Antibody replacements at a surface of a mussel egalitarian homolog

The surface covered by this antibody spans strands, loops and helices, and mixes acidic, basic and nonpolar side chains. It belongs to egalitarian protein homolog isoform X5 from Mytilus californianus, and the sequence here may be a single domain of that protein.

Target: MAAKYDGAGEQNKQTKNYILISSNEEAKELFKRIDTNKHNIATLGLDVEAVELGSSWKGVVSIVQIKIQDKPPYLIDIYGSKIDLKATLFNDIMKSEEIEKVIHDPRNDSSMLYETYKTEMRNVFDTQVDRNF

Starting antibody Fv: VH: EVKLQESGPGLVAPSQSLSITCTVSGFSLTDYKVNWVRQPPGKGLEWLGMILYSGSTYYNSALKSRLSISKDNSKSQVFLKMNSLQTDDTARYYCARGRGHTYRTGLAYWGQGTSVTVSS VL: DIELTQSPASLAVSLGQRATISCRASKSLNVFGYDTLFWYQQKPGQPPKLLIYLASKLESGVPDRFWGSGSGTDFTLNIHPVEEEDAATYYCQHAFPRTATFGAGTKLEIK

Nothing was tested at the bench: all structures and effects on binding are computed. The prefixes H: and L: mark the antibody's heavy and light chains, and target residues have no prefix. Numbering is sequential along each chain. Each variant is compared with the parent, the best design so far.

1. Should H:Ser54 to Lys with H:Tyr103 to Arg bind worse than the parent? The serine hydrogen-bonds to Glu97, while the tyrosine rests against Glu100 and hydrogen-bonds to it. Prediction: Yes, worse, so the parent stays. No reliable pose emerges to explain why, but adding positive charge near these glutamates is apparently not enough.

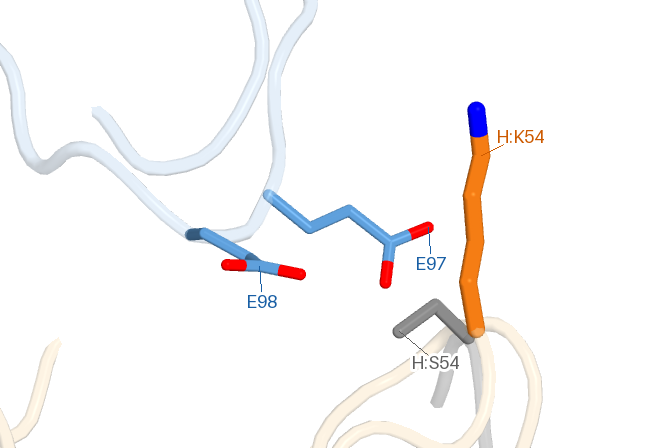
H:Ser54 to Lys beside Glu97 and Glu98, with the old side chain gray, the new one orange and target residues blue. These views use one predicted model apiece and draw its polar contacts as dashes; the text counts only contacts that most of the models share.

2. After H:Leu52 to Asn and L:Leu54 to Val, how well does the antibody bind? The leucines lie against Glu97 and Phe125, respectively. Prediction: Probably less well, and neither replacement is kept. The pose is uncertain, though a more polar or shorter side chain could forfeit packing.

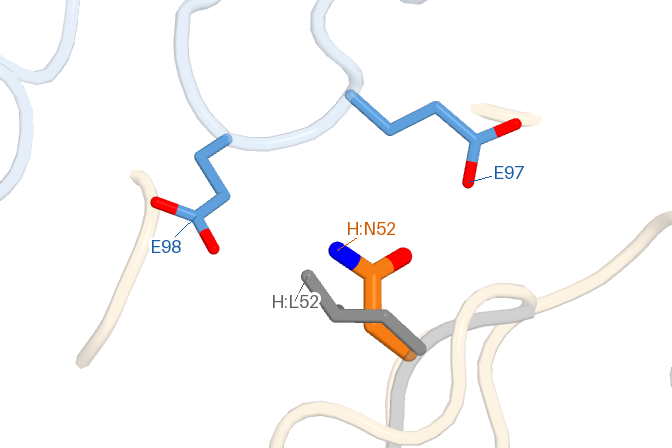
H:Leu52 to Asn, with Glu97 and Glu98.

3. Do H:Ser54 to Lys and H:Gly55 to Asp reduce binding? The serine makes side-chain and backbone hydrogen bonds to Glu97, and the glycine has no lasting contact. Prediction: No, they greatly increase it, and this variant becomes the parent. The lysine keeps the backbone bond and lies along Glu97, which the aspartate only grazes. H:Lys33 and H:Tyr53 now reach Asn123, and H:Ser56 gains a backbone bond to Glu97. Hydrogen bonds from H:Tyr53 to Arg122 and H:Ser56 to Glu98 are lost. The pair may reseat this loop, CDR-H2, but the lysine also appeared in variant 1 and cannot take sole credit.

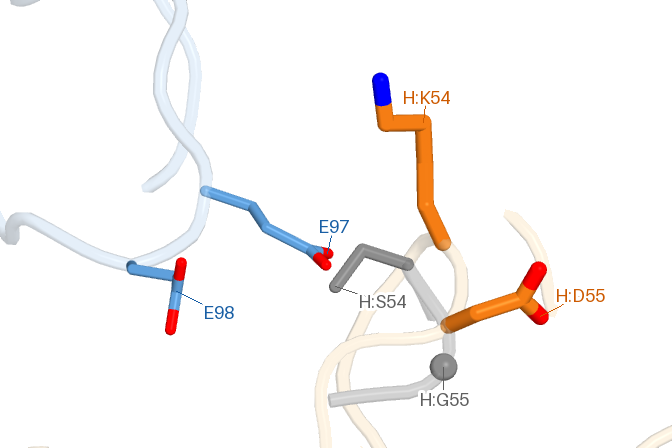
H:Ser54 to Lys and H:Gly55 to Asp, with Glu97 and Glu98.

4. Where should a variant with H:Leu52 to Tyr, H:Lys54 to Ser and H:Asp55 to Gly rank in binding? All three parent residues meet Glu97, the aspartate only lightly. Prediction: Far below the parent, which stays. The tyrosine leans on Glu98, the serine skims both glutamates, and the glycine holds no contact. H:Ser56 trades its bonds to Glu97 for bonding to Glu98, and H:Tyr53 leaves Asn123. Undoing variant 3 probably costs its loop arrangement, though the bulky tyrosine may contribute.

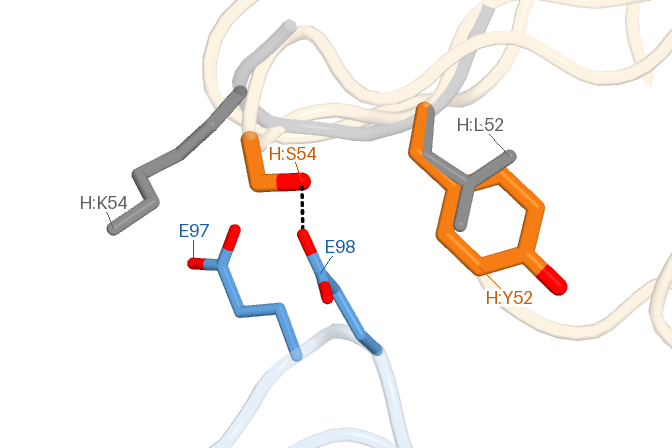
H:Lys54 to Ser and H:Leu52 to Tyr near Glu97 and Glu98, with the parent overlaid on the new pose.

5. Would H:Tyr53 to Arg, L:Phe32 to Pro and L:Tyr34 to Asp make the complex more or less stable? H:Tyr53 touches Glu97, Arg122 and Asn123; L:Phe32 covers a patch including Thr43, Lys67 and Val102; L:Tyr34 meets Phe125 and Thr127. Prediction: Much less stable, so the variant is dropped. It has no dependable pose, but losing three aromatic rings plausibly removes considerable packing.

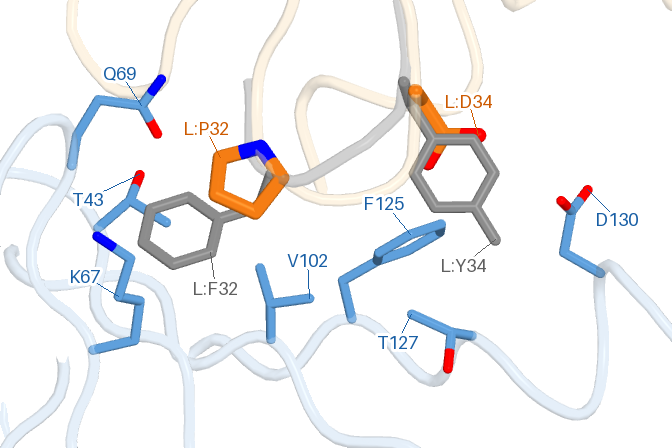
L:Phe32 to Pro and L:Tyr34 to Asp overlaid on the parent's pose, near Thr43, Lys67, Val102, Phe125 and Thr127.

6. Should H:Tyr53 to Phe with L:Tyr34 to Trp bind worse than the parent? The first tyrosine sits against Glu97, Arg122 and Asn123, the second against Phe125 and Thr127. Prediction: No, about the same, and the parent stays. The phenylalanine stops packing against Glu97 but keeps the backbone bond to it and the contacts with Arg122 and Asn123. The tryptophan retains Phe125. Neither hydroxyl seems essential.

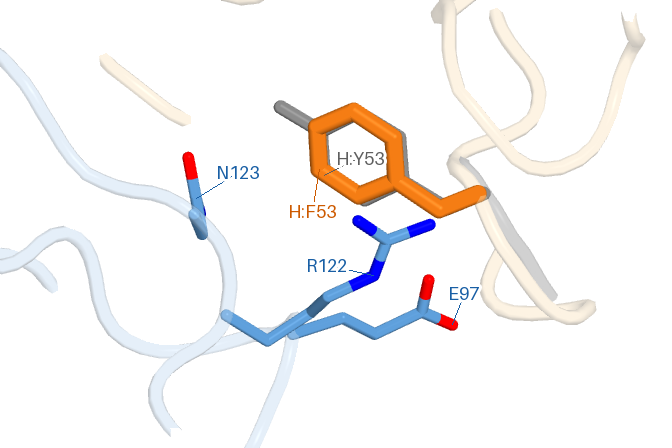
H:Tyr53 to Phe, with Glu97, Arg122 and Asn123.

7. After H:Lys54 to Ser and L:Pro97 to Gly, how well does the antibody bind? The lysine holds Glu97 through packing and a backbone bond, and the proline rests on Ala42. Prediction: Probably far less well, so both are discarded. No trustworthy pose is found. Both replacements shorten contacting side chains, and glycine may also loosen its loop.

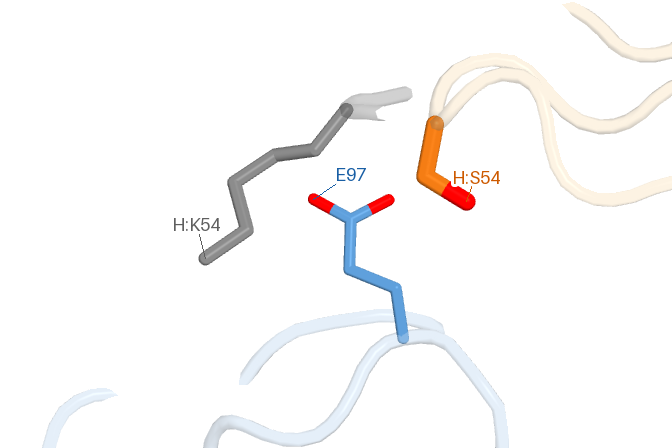
H:Lys54 to Ser, with Glu97.

8. Do H:Tyr58 to Lys and H:Arg104 to Asp reduce binding? The tyrosine hydrogen-bonds to Glu98, while the arginine forms a salt bridge with Glu100 and lies against Phe125. Prediction: Yes, sharply, and the parent stands. The new contacts are uncertain, but aspartate would likely turn attraction to Glu100 into repulsion. The lost tyrosine may matter too.

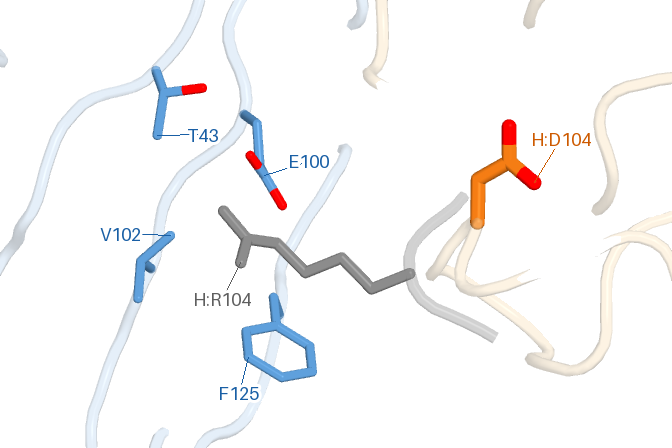
H:Arg104 to Asp overlaid on the parent's pose, with Thr43, Glu100, Val102 and Phe125.

9. How should H:Thr30 to Glu with H:Tyr53 to Asn rank in binding? The threonine makes a backbone bond to Arg122, and the tyrosine spans Glu97, Arg122 and Asn123. Prediction: Far below the parent, which is retained. The new glutamate finds no steady partner, and the asparagine only brushes Glu97. H:Lys33 loses its bond to Asn123, while H:Leu52 packing and H:Lys54 backbone bonding to Glu97 disappear. The replaced residues may have helped position their neighbours.

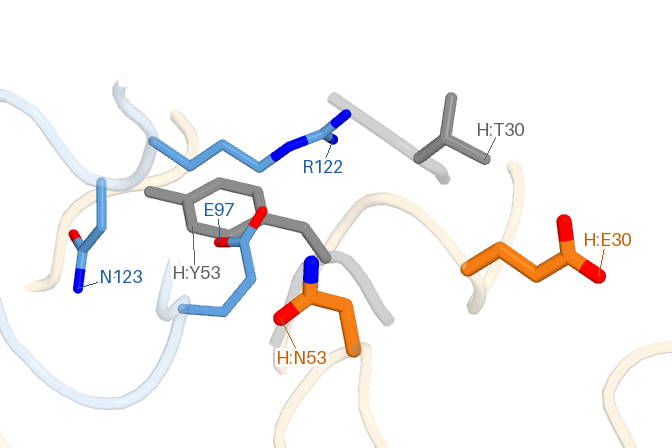
H:Tyr53 to Asn and H:Thr30 to Glu, with Glu97, Arg122 and Asn123.

10. Would H:Leu52 to Phe and H:Tyr53 to Ile leave the complex more or less stable? Both parent residues contact Glu97, and the tyrosine extends to Arg122 and Asn123. Prediction: Much less stable, so neither is kept. Both new residues meet Glu97, and the phenylalanine adds Glu98, but the isoleucine misses Arg122 and Asn123. Bonds from H:Lys33 to Asn123 and H:Ser56 to Glu97 vanish. Moving the ring one position along may shift the loop.

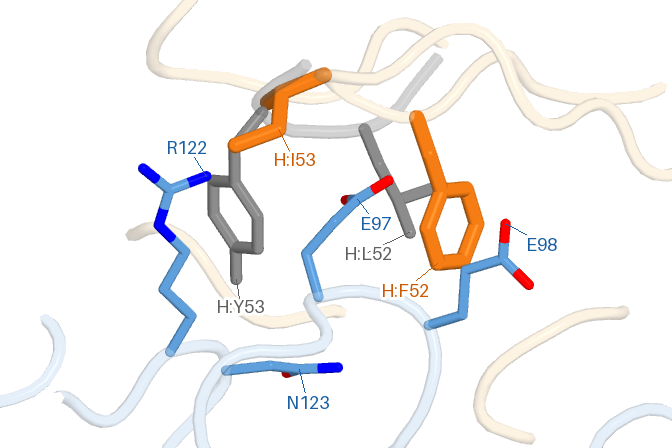
H:Tyr53 to Ile and H:Leu52 to Phe, with Glu97, Glu98, Arg122 and Asn123.

11. Should H:Tyr53 to His with L:Tyr34 to Phe bind worse than the parent? H:Tyr53 contacts Glu97, Arg122 and Asn123, and L:Tyr34 covers Phe125 and Thr127. Prediction: Yes, worse, and the parent stays. The phenylalanine keeps those contacts and adds Val129. The histidine hydrogen-bonds to Glu97 but gives up Arg122 and Asn123, while H:Lys54 comes near the like-charged Arg122. This suggests a heavy-chain cause, although neither replacement is tested alone.

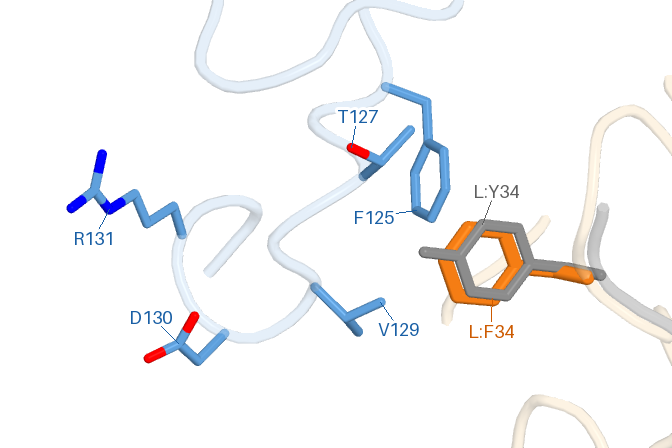
L:Tyr34 to Phe, with Phe125, Thr127, Val129, Asp130 and Arg131.

12. After H:Leu52 to Tyr, H:Tyr53 to Leu and H:Arg104 to Ile, how well does the antibody bind? The first two parent residues press against Glu97, and the arginine engages Glu100 and Phe125. Prediction: Probably far less well, and the variant is set aside. Without a credible pose the cause is unclear, though isoleucine cannot form the salt bridge.

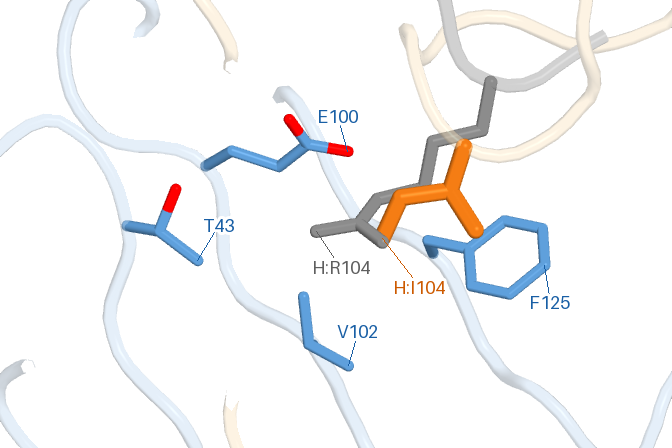
H:Arg104 to Ile, with Thr43, Glu100, Val102 and Phe125.

13. Do H:Lys33 to Arg, H:Asp55 to Glu and H:Tyr103 to Ile reduce binding? The lysine hydrogen-bonds to Asn123, the aspartate grazes Glu97, and the tyrosine packs and bonds with Glu100. Prediction: Yes, greatly, so the parent remains. The arginine scarcely reaches Asn123, the new glutamate still only skims Glu97, and the isoleucine has no lasting contact. Losing the hydrogen bonds to Glu100 and Asn123 is a plausible cause.

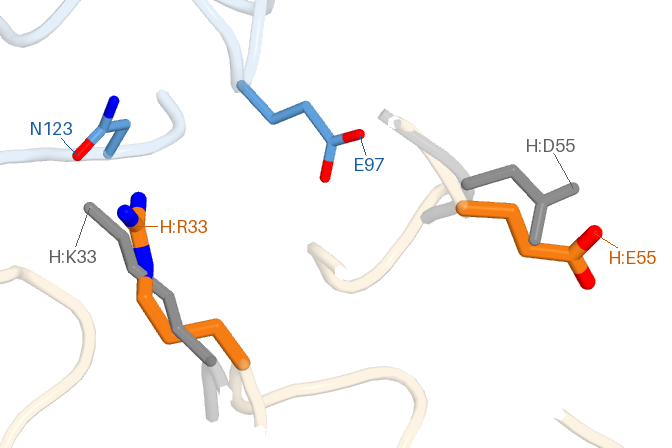
H:Lys33 to Arg and H:Asp55 to Glu, with Glu97 and Asn123.

14. Would H:Asp31 to Ala, H:Tyr58 to Pro and L:Val31 to Ile make the complex more or less stable? The aspartate brushes Arg122, the tyrosine bonds to Glu98, and the valine sits on Thr43. Prediction: Much less stable, and none is carried forward. The pose is unresolved, but proline lacks the tyrosine's hydroxyl and may distort the backbone.

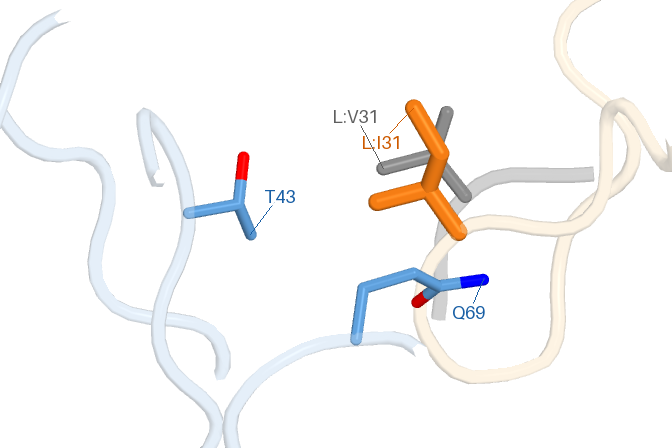
L:Val31 to Ile, with Thr43 and Gln69.

15. How should a variant with H:Lys33 to Arg, H:Gly100 to Arg and L:Phe32 to Gln rank in binding? The lysine bonds to Asn123, the glycine has no steady contact, and the phenylalanine covers Thr43 through Gly45, Lys67 through Gln69, and Val102. Prediction: Above the parent, which it replaces. H:Arg33 keeps the Asn123 bond, and H:Arg100 reaches Val129. L:Gln32 still meets Thr43 and Val102, hydrogen-bonds to the Lys67 backbone and, like L:Asn30, gains a backbone bond to Gln69. These additions may outweigh the losses, which include H:Tyr53 packing against Arg122 and L:Arg98 bonding to the Ile41 backbone. No single replacement can be credited.

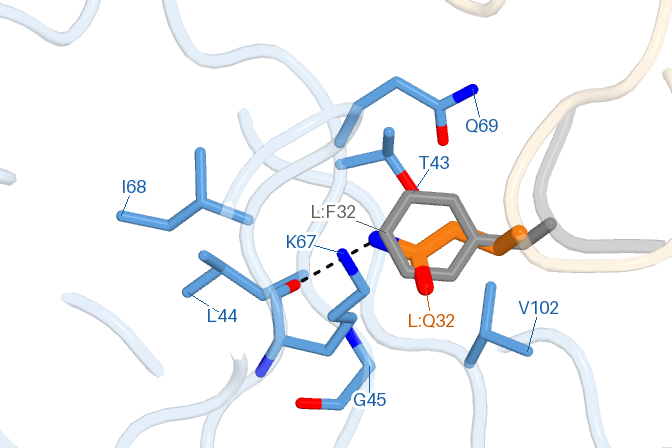
L:Phe32 to Gln, with Thr43, Leu44, Gly45, Lys67, Ile68, Gln69 and Val102.

Variant 15 is the best design overall and is predicted to bind far better than the start. It carries H:Lys33 to Arg, H:Ser54 to Lys, H:Gly55 to Asp, H:Gly100 to Arg and L:Phe32 to Gln.

Final design: VH: EVKLQESGPGLVAPSQSLSITCTVSGFSLTDYRVNWVRQPPGKGLEWLGMILYKDSTYYNSALKSRLSISKDNSKSQVFLKMNSLQTDDTARYYCARGRRHTYRTGLAYWGQGTSVTVSS VL: DIELTQSPASLAVSLGQRATISCRASKSLNVQGYDTLFWYQQKPGQPPKLLIYLASKLESGVPDRFWGSGSGTDFTLNIHPVEEEDAATYYCQHAFPRTATFGAGTKLEIK

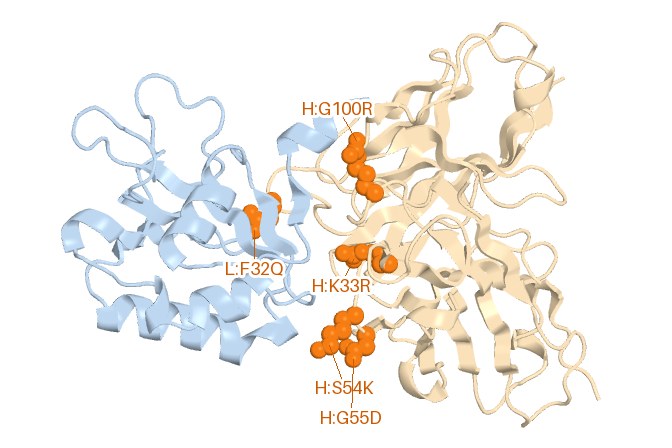
The final complex, with the target pale blue, the antibody pale orange and side chains that differ from the start as orange spheres.

Against this target, the predictions favor a CDR-H2 loop that holds Glu97 through backbone hydrogen bonds, with H:Leu52 for packing and H:Lys54 paired with H:Asp55. H:53 suits tyrosine or phenylalanine, both of which reach Asn123, where lysine or arginine at H:33 can hydrogen-bond. The other glutamates appear to want specific partners: H:Tyr58 for Glu98, and H:Tyr103 and H:Arg104 for Glu100.

On the light chain, the predictions favor an aromatic L:34 against Phe125 and proline at L:97 against Ala42, with the unvaried L:Arg98 bonding to target backbone. L:32 can be a glutamine that both packs and hydrogen-bonds, at least alongside H:Arg33 and H:Arg100.

They disfavor nonaromatic residues or histidine at H:53, rings at H:52, a return to serine at H:54, and removal of the partners of Glu98 and Glu100. Every variant combines replacements, so each of these preferences remains an inference.